A tyrosine, set on a helix among aspartates and glutamates, marked this site on our target, a TenA family transcriptional regulator. Facing it was a 68-residue minibinder with two helices and a trailing loop. Every structure and outcome here was computed, not measured.

The target's sequence: MAFSDQLLEEGTHIWDAQKSHPFVTELAAGTLDEAAFKHWVKQDYRYLLDYARLFSIAGAKARDEATMTHLLGVAHEVLDYEMDLHREFAADYGISQAELESTEKAPTCIAYTSFLVRTAHEGSLAEIAGALYPCMQGYLDVGEHMADLATEEHQYTPFIEMYTSDEFRDATAWCRDFVDDCGERYPGEHDAMREAFLTSAKLEYRFWEMAYTQEGWEL

The starting binder's sequence: SKSRRYYEAIRRFKRAKRDFLDALRANPGDRAERARLYREFRAEFKAIRAEFRDELLEGNGPIVFFPF

Here is the predicted structure of the unmutated complex.
């Protein structure tokens, strides 16, 4: 059993919690409150810059040219394309670029992005691979679950289609191979990779809850 | 070294992505048309991947980010 499969097995309860979360089930049904979805879109916009930082730092830590090229390429792609695509996606829900740029990170978004960036700076490449895996594999598995639940097209169908696309499957497959390579090369890192994976997976779950409750600072 | 056809595939992906963004920007507020453009883009992207499958497998695939 590949190390990536072992991680998924250990995270089953977290995946189950994500799949049954009302944000996810209502998104699939097309009944999710648009305010909750817009909260997710705005917080995800703020997350993407730190995601690009994660890949930039990981690229600098990679020990071979091919891995370095891929990781730095993802960082560049986020900044050169995904930010523009996200702005267009947000506009479909009435969110302006100015609104995206002025969005304050919610506490959960700070916790998740701070965890990822700190792991990137202070951790090993293997730990970064563990931390990275849930946002790829988790969104694929949740996306497939939503596609299975959905009975008709609705305003959220594009979201489901993004995360079940062949392009996203390929990105997830690369990430799985990256985790497996690190697990084979660095068997002494398995506990650290597992801890990073489980922490990241729980923060992915919290991100759904953040959006559903439209988490703010509550001052 | 990466083949001439590999770099052709990369150019095709970049053009498809840019054309898609331009089409979205040309159709502000038309959610139905923008959803149709997305599906058209997905179909075009899939076709490019199929046409250059062998070259992409040799070159570790394209550097393509997928939306979250």
């Amino acid at each position: 059993m590949a190390f990536s499969d072992q991680l998924l097995e250990e995270g089953t309860h977290i995946w189950d919690a994500q799949k049954s979360h009302p944000f996810v089930t209502e998104l699939a049904a097309g009944t999710l409150d648009e305010a909750a979805f817009k909260h997710w879109v705005k917080q995800d916009y703020r997350y993407l810059l730190d995601y690009a930082r994660l890949f930039s730092i990981a690229g600098a830590k990679a020990r071979d040219e091919a891995t370095m090229t891929h990781l730095l390429g993802v960082a560049h792609e986020v900044l050169d394309y995904e930010m523009d695509l996200h702005r267009e996606f947000a506009a479909d829900y009435g969110i302006s670029q100015a609104e995206l740029e002025s969005t304050e990170k919610a506490p959960t978004c700070i916790a998740y992005t701070s965890f990822l960036v700190r792991t990137a700076h202070e951790g090993s490449l293997a730990e970064i691979a563990g931390a990275l895996y849930p946002c790829m594999q988790g969104y694929l598995d949740v996306g497939e679950h939503m596609a299975d639940l959905a009975t008709e097209e609705h305003q959220y169908t594009p979201f489901i289609e993004m995360y079940t696309s062949d392009e996203f499957r390929d990105a997830t497959a690369w990430c799985r191979d990256f985790v497996d390579d690190c697990g084979e090369r660095y068997p002494g890192e398995h506990d650290a990779m597992r801890e990073a994976f489980l922490t990241s997976a729980k923060l992915e779950y919290r991100f759904w809850e953040m959006a559903y409750t439209q988490e703010g600072w509550e001052l | 070294s990466k083949s001439r056809r590999y770099y052709e595939a990369i150019r095709r992906f970049k053009r498809a992505k840019r054309d898609f963004l331009d089409a979205l920007r040309a159709n502000p507020g038309d959610r139905a048309e923008r959803a149709r453009l997305y599906r058209e883009f997905r179909a075009e992207f899939k076709a490019i991947r199929a046409e250059f499958r062998d070259e992409l497998l040799e070159g570790n695939g394209p550097i393509v980010f997928f939306p979250f």

Round one made the mutation p.Lys17Gln in the binder's first helix, and of the two designs, the variant was the better predicted binder. Lysine had formed a salt bridge with target Glu77; glutamine hydrogen-bonded there instead and still lay against target Tyr81. Binder Lys14 gained salt bridges to target Glu77 and Asp80, so the benefit may have been indirect. This became the current lead.

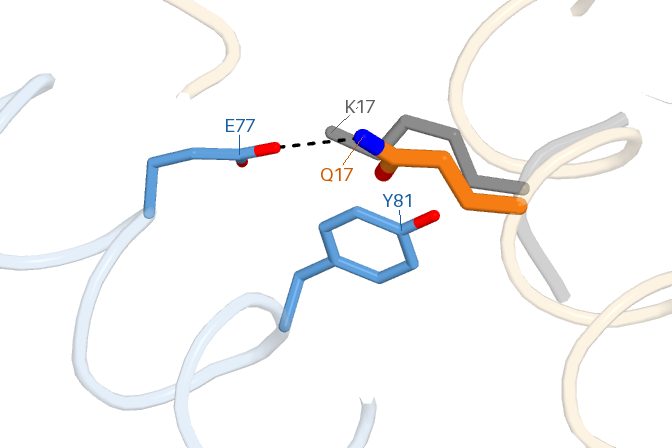
Here is p.Lys17Gln, with the old side chain gray, the new one orange, and target Glu77 and Tyr81 blue. Throughout, dashed lines are the polar contacts of just the one model drawn; some don't hold up in repeat predictions, and the text doesn't count them.

Following p.Arg25Lys, farther along that helix, the binder was predicted to bind about as strongly as before. Arginine had paired with both Asp84 and Glu88 of the target, whereas lysine paired with Asp84 and simply rested against Glu88. One bridge apparently sufficed, but Arg25 stayed.

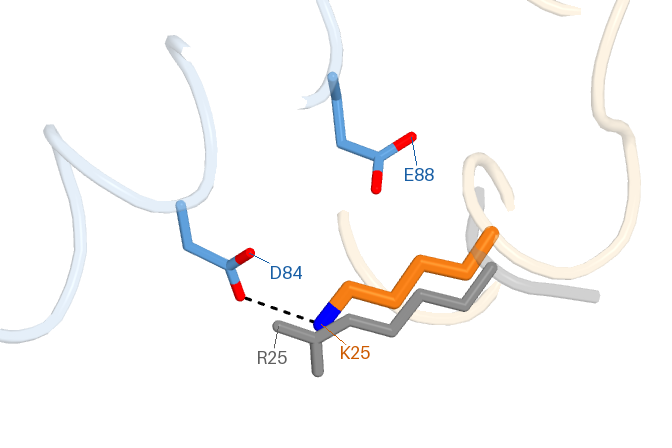
This is p.Arg25Lys beside target Asp84 and Glu88.

With p.Leu21Tyr present in round three, the modelled hold loosened greatly. Leucine had nestled among target Tyr81, Asp84 and Leu85, and the variant could not be placed reliably. Perhaps that space could not accommodate a larger ring with a polar tip.

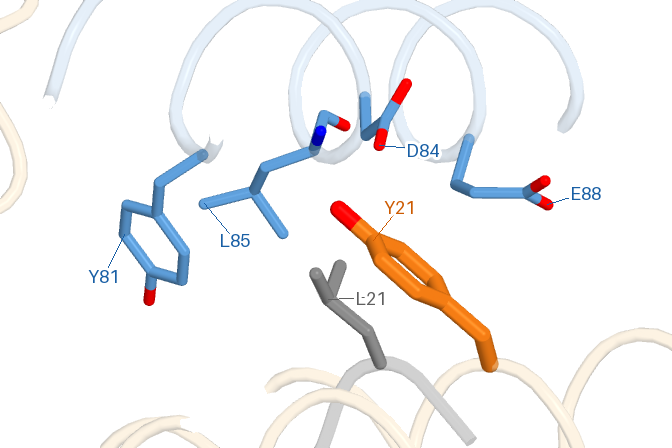
Target Tyr81, Asp84, Leu85 and Glu88 appear around p.Leu21Tyr.

Round four combined p.Phe20Ile and p.Arg31Asn, and the current lead was by far the better predicted binder. Binder Phe20 had leaned on target Leu85, while Arg31, in the second helix, had hydrogen-bonded to the backbone of target Asp92 and touched Tyr93. No dependable arrangement emerged for the variant. Shorter side chains may have lacked the reach, though neither mutation could be blamed alone.

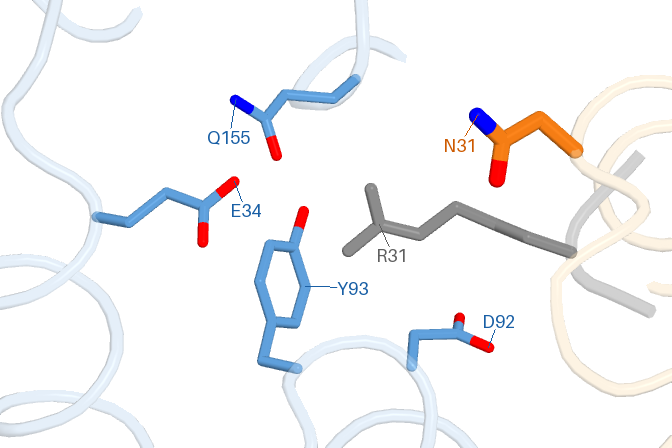
Here p.Arg31Asn is drawn with target Glu34, Asp92, Tyr93 and Gln155.

Following p.Gln17Pro, computed binding was about unchanged. The hydrogen bond to target Glu77 gave way to a backbone hydrogen bond with Tyr81, and contact with that ring persisted. Binder Lys14 lost its bridges while Arg42 gained one to target Glu167, possibly offsetting the loss. Proline often disrupts helices, yet the model tolerated it here. Gln17 remained.

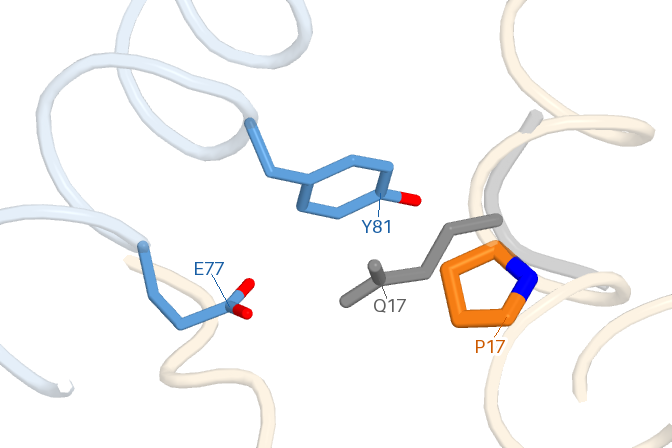
This view shows p.Gln17Pro with target Glu77 and Tyr81.

Round six put p.Phe68Val at the loop's tip, and the predicted grip held. Phenylalanine had only grazed the target, including Glu82, Met162 and Tyr163, and valine similarly brushed Trp40, Asp44, Glu82 and Tyr163. There was probably little packing to lose, and the current lead stood.

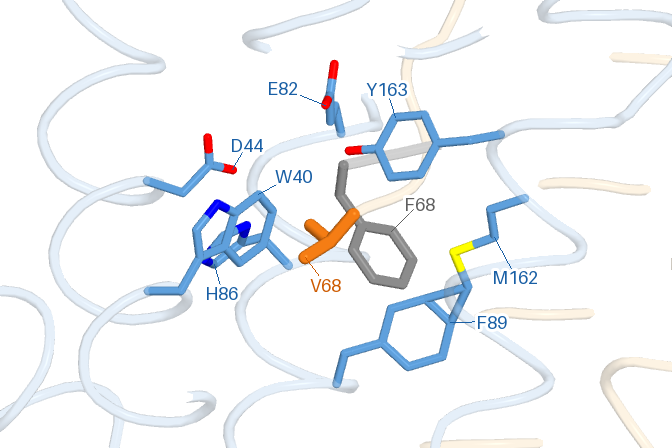
Target residues around p.Phe68Val include Trp40, Asp44, Glu82 and Tyr163.

Between the current lead and the p.Val64Leu variant, neither was the better predicted binder. Valine had tucked this part of the loop against target His70, Val74 and Ala171; leucine merely skimmed Glu77. Binder Ile63 took up contact with target Val74, which suggested a loop able to rearrange. Val64 was kept.

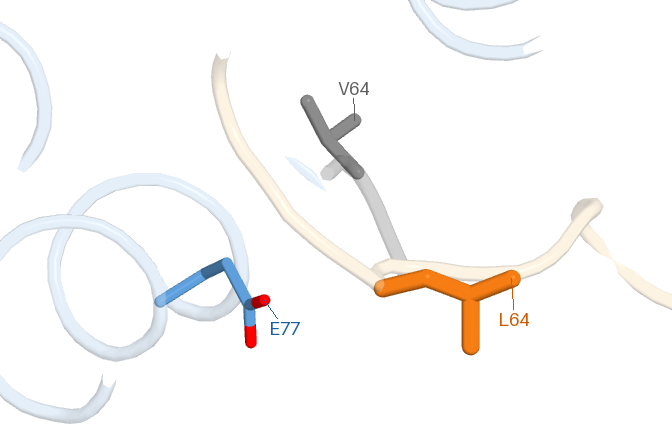
Here is p.Val64Leu near target Glu77, with the old binder overlaid on the new pose.

Following p.Arg31Tyr and p.Phe41Glu, both in the second helix, the binder was predicted to bind much more weakly. Arg31 had engaged target Asp92 and Tyr93, Phe41 had scarcely reached target Tyr81, and the variant had no trustworthy placement. Removing a positive charge and adding a negative one plausibly suited this acidic surface poorly, but the two effects were not separated.

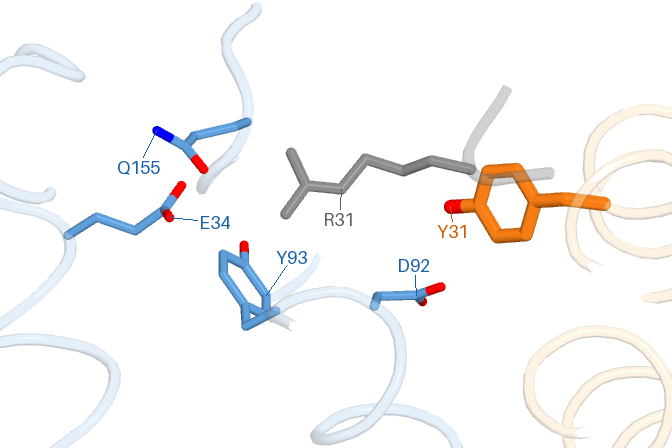
The variant carrying p.Arg31Tyr is overlaid on the earlier pose, beside target Glu34, Asp92, Tyr93 and Gln155.

With p.Ile63Asn in round nine, the expected hold stayed about level. This loop isoleucine had no consistent partner on the target, and asparagine only glanced off target His70. Swapping a greasy side chain for a polar one seemed to matter little there, and the mutation was not kept.

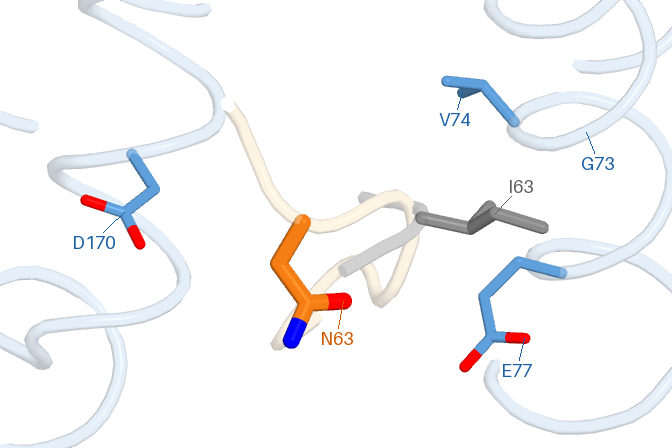
This is p.Ile63Asn with target Gly73, Val74, Glu77 and Asp170.

Round ten brought p.Arg49Tyr to the second helix, and the variant was the better predicted binder. Arginine had formed salt bridges with target Glu167 and Asp170. Tyrosine lay across Asp166, Glu167 and Asp170 and hydrogen-bonded to Asp170. The binder also shifted: its Arg42 and Arg53 took over the bridges, and Leu57 met target Asp170, although Arg31, Arg34 and Tyr38 lost some packing. The ring apparently added surface while its neighbours supplied the charge. This became the current lead.

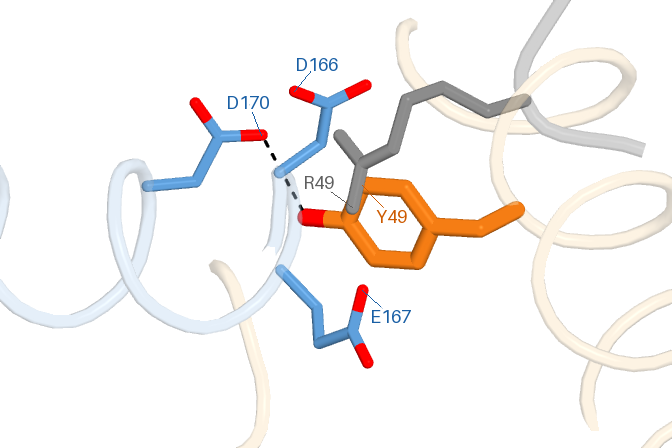
Target Asp166, Glu167 and Asp170 are shown with p.Arg49Tyr.

Following p.Pro67Phe in the loop, modelled binding was about as strong as before. Proline had rested on target Glu82; phenylalanine also reached Trp40, His86 and Tyr163 and added a backbone hydrogen bond to Glu82. The contacts did not explain why this brought no gain. Pro67 stayed.

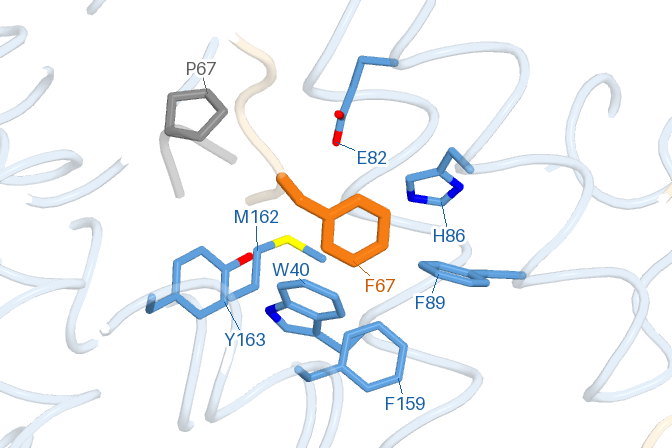
Here p.Pro67Phe appears near target Trp40, Glu82, His86 and Tyr163, with the old binder overlaid on the new pose.

With p.Gly61Ala in round twelve, the predicted hold tightened. Glycine and alanine alike made only faint contact with target His70, but binder Pro62 now settled on target Gly73 and Val74, and binder Val64 on Glu77. Alanine allows fewer backbone shapes than glycine, so it may have steadied the loop. It was carried forward.

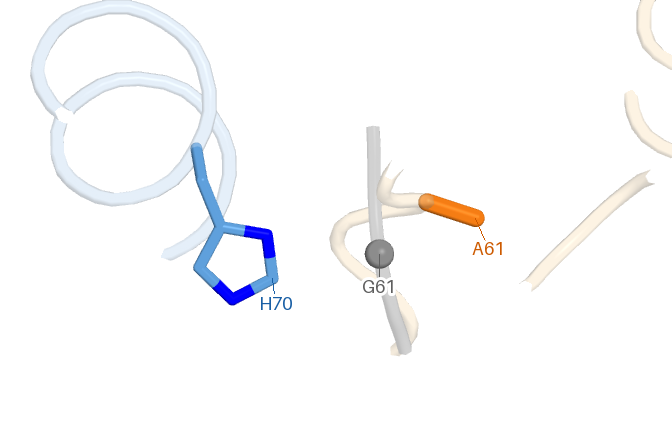
This view shows p.Gly61Ala and target His70.

Round thirteen paired p.Phe13Ile with p.Phe65Asn, and the predictions preferred the variant to the current lead. Position 13, in the first helix, had no regular target contact with either side chain. In the loop, Phe65 had sat against target Met136, Phe168 and Ala171, whereas asparagine touched and hydrogen-bonded to Glu167. Binder Phe66 picked up target Phe168, suggesting that the loop had repacked. Neither mutation was tested alone, and both joined the current lead.

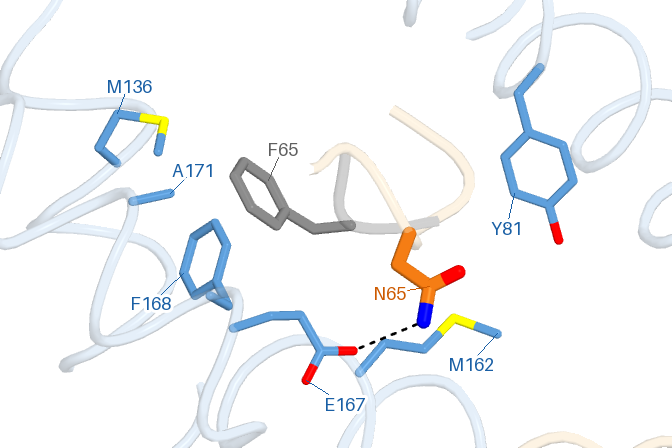
Target residues around p.Phe65Asn include Met136, Glu167, Phe168 and Ala171.

Following p.Gln17Arg, predicted binding was much the same. Glutamine by then only rested on target Tyr81; arginine kept that contact and bridged to Glu77, while binder Lys14 lost its own bridge there. One positive charge seemed to replace another, and Gln17 was retained.

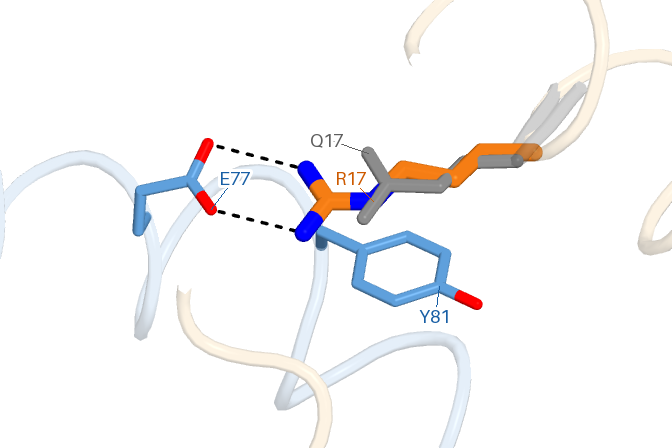
Here is p.Gln17Arg beside target Glu77 and Tyr81.

With p.Arg39Lys in the second helix, the computed grip held. Arginine had spanned target Glu153 and Glu161, while lysine bridged only to Glu153. As at position 25, keeping the charge appeared to be enough. Arg39 stayed.

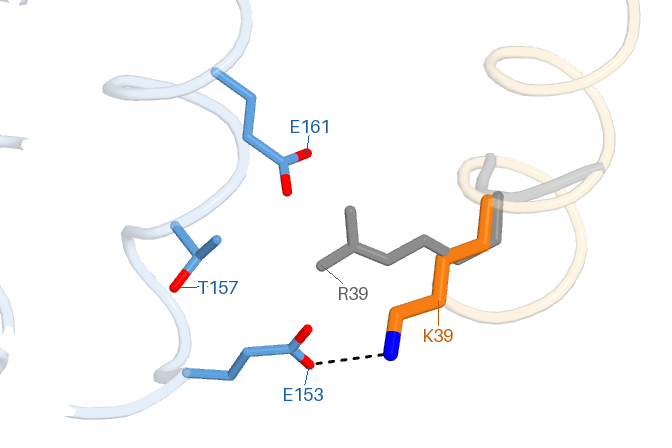
This is p.Arg39Lys with target Glu153, Thr157 and Glu161.

The best design overall came from round thirteen and carried p.Phe13Ile, p.Lys17Gln, p.Arg49Tyr, p.Gly61Ala and p.Phe65Asn. It was predicted to bind far better than the start, through a confidently modelled interface.

Its sequence: SKSRRYYEAIRRIKRAQRDFLDALRANPGDRAERARLYREFRAEFKAIYAEFRDELLEGNAPIVNFPF

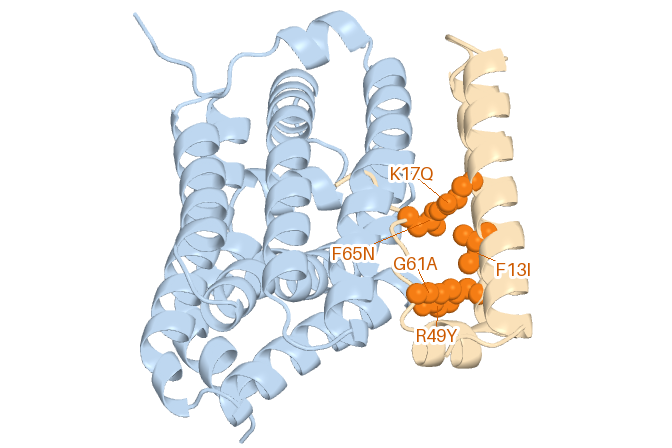
The whole final complex shows the target in pale blue, the binder in pale orange, and side chains that differ from the start as orange spheres.

So what did this target want? The predictions favored hydrophobic contact from binder Phe20 and Leu21 around target Leu85, with positive side chains at binder positions 14, 25, 34, 39, 42 and 53 meeting the target's acids. Lysine served about as well as arginine at 25 and 39. At 17, beside target Tyr81, glutamine outranked lysine, while proline and arginine each matched glutamine.

They also favored tyrosine at 49, alanine at 61, and asparagine at 65 together with isoleucine at 13. The loop's Phe66, Pro67 and Phe68 covered the patch around target Met162 and Tyr163, although positions 63, 64, 67 and 68 had each tolerated a substitution. What the predictions advised against was a bulky tyrosine at 21, and replacing Arg31 along with either Phe20 or Phe41 in the combinations tried.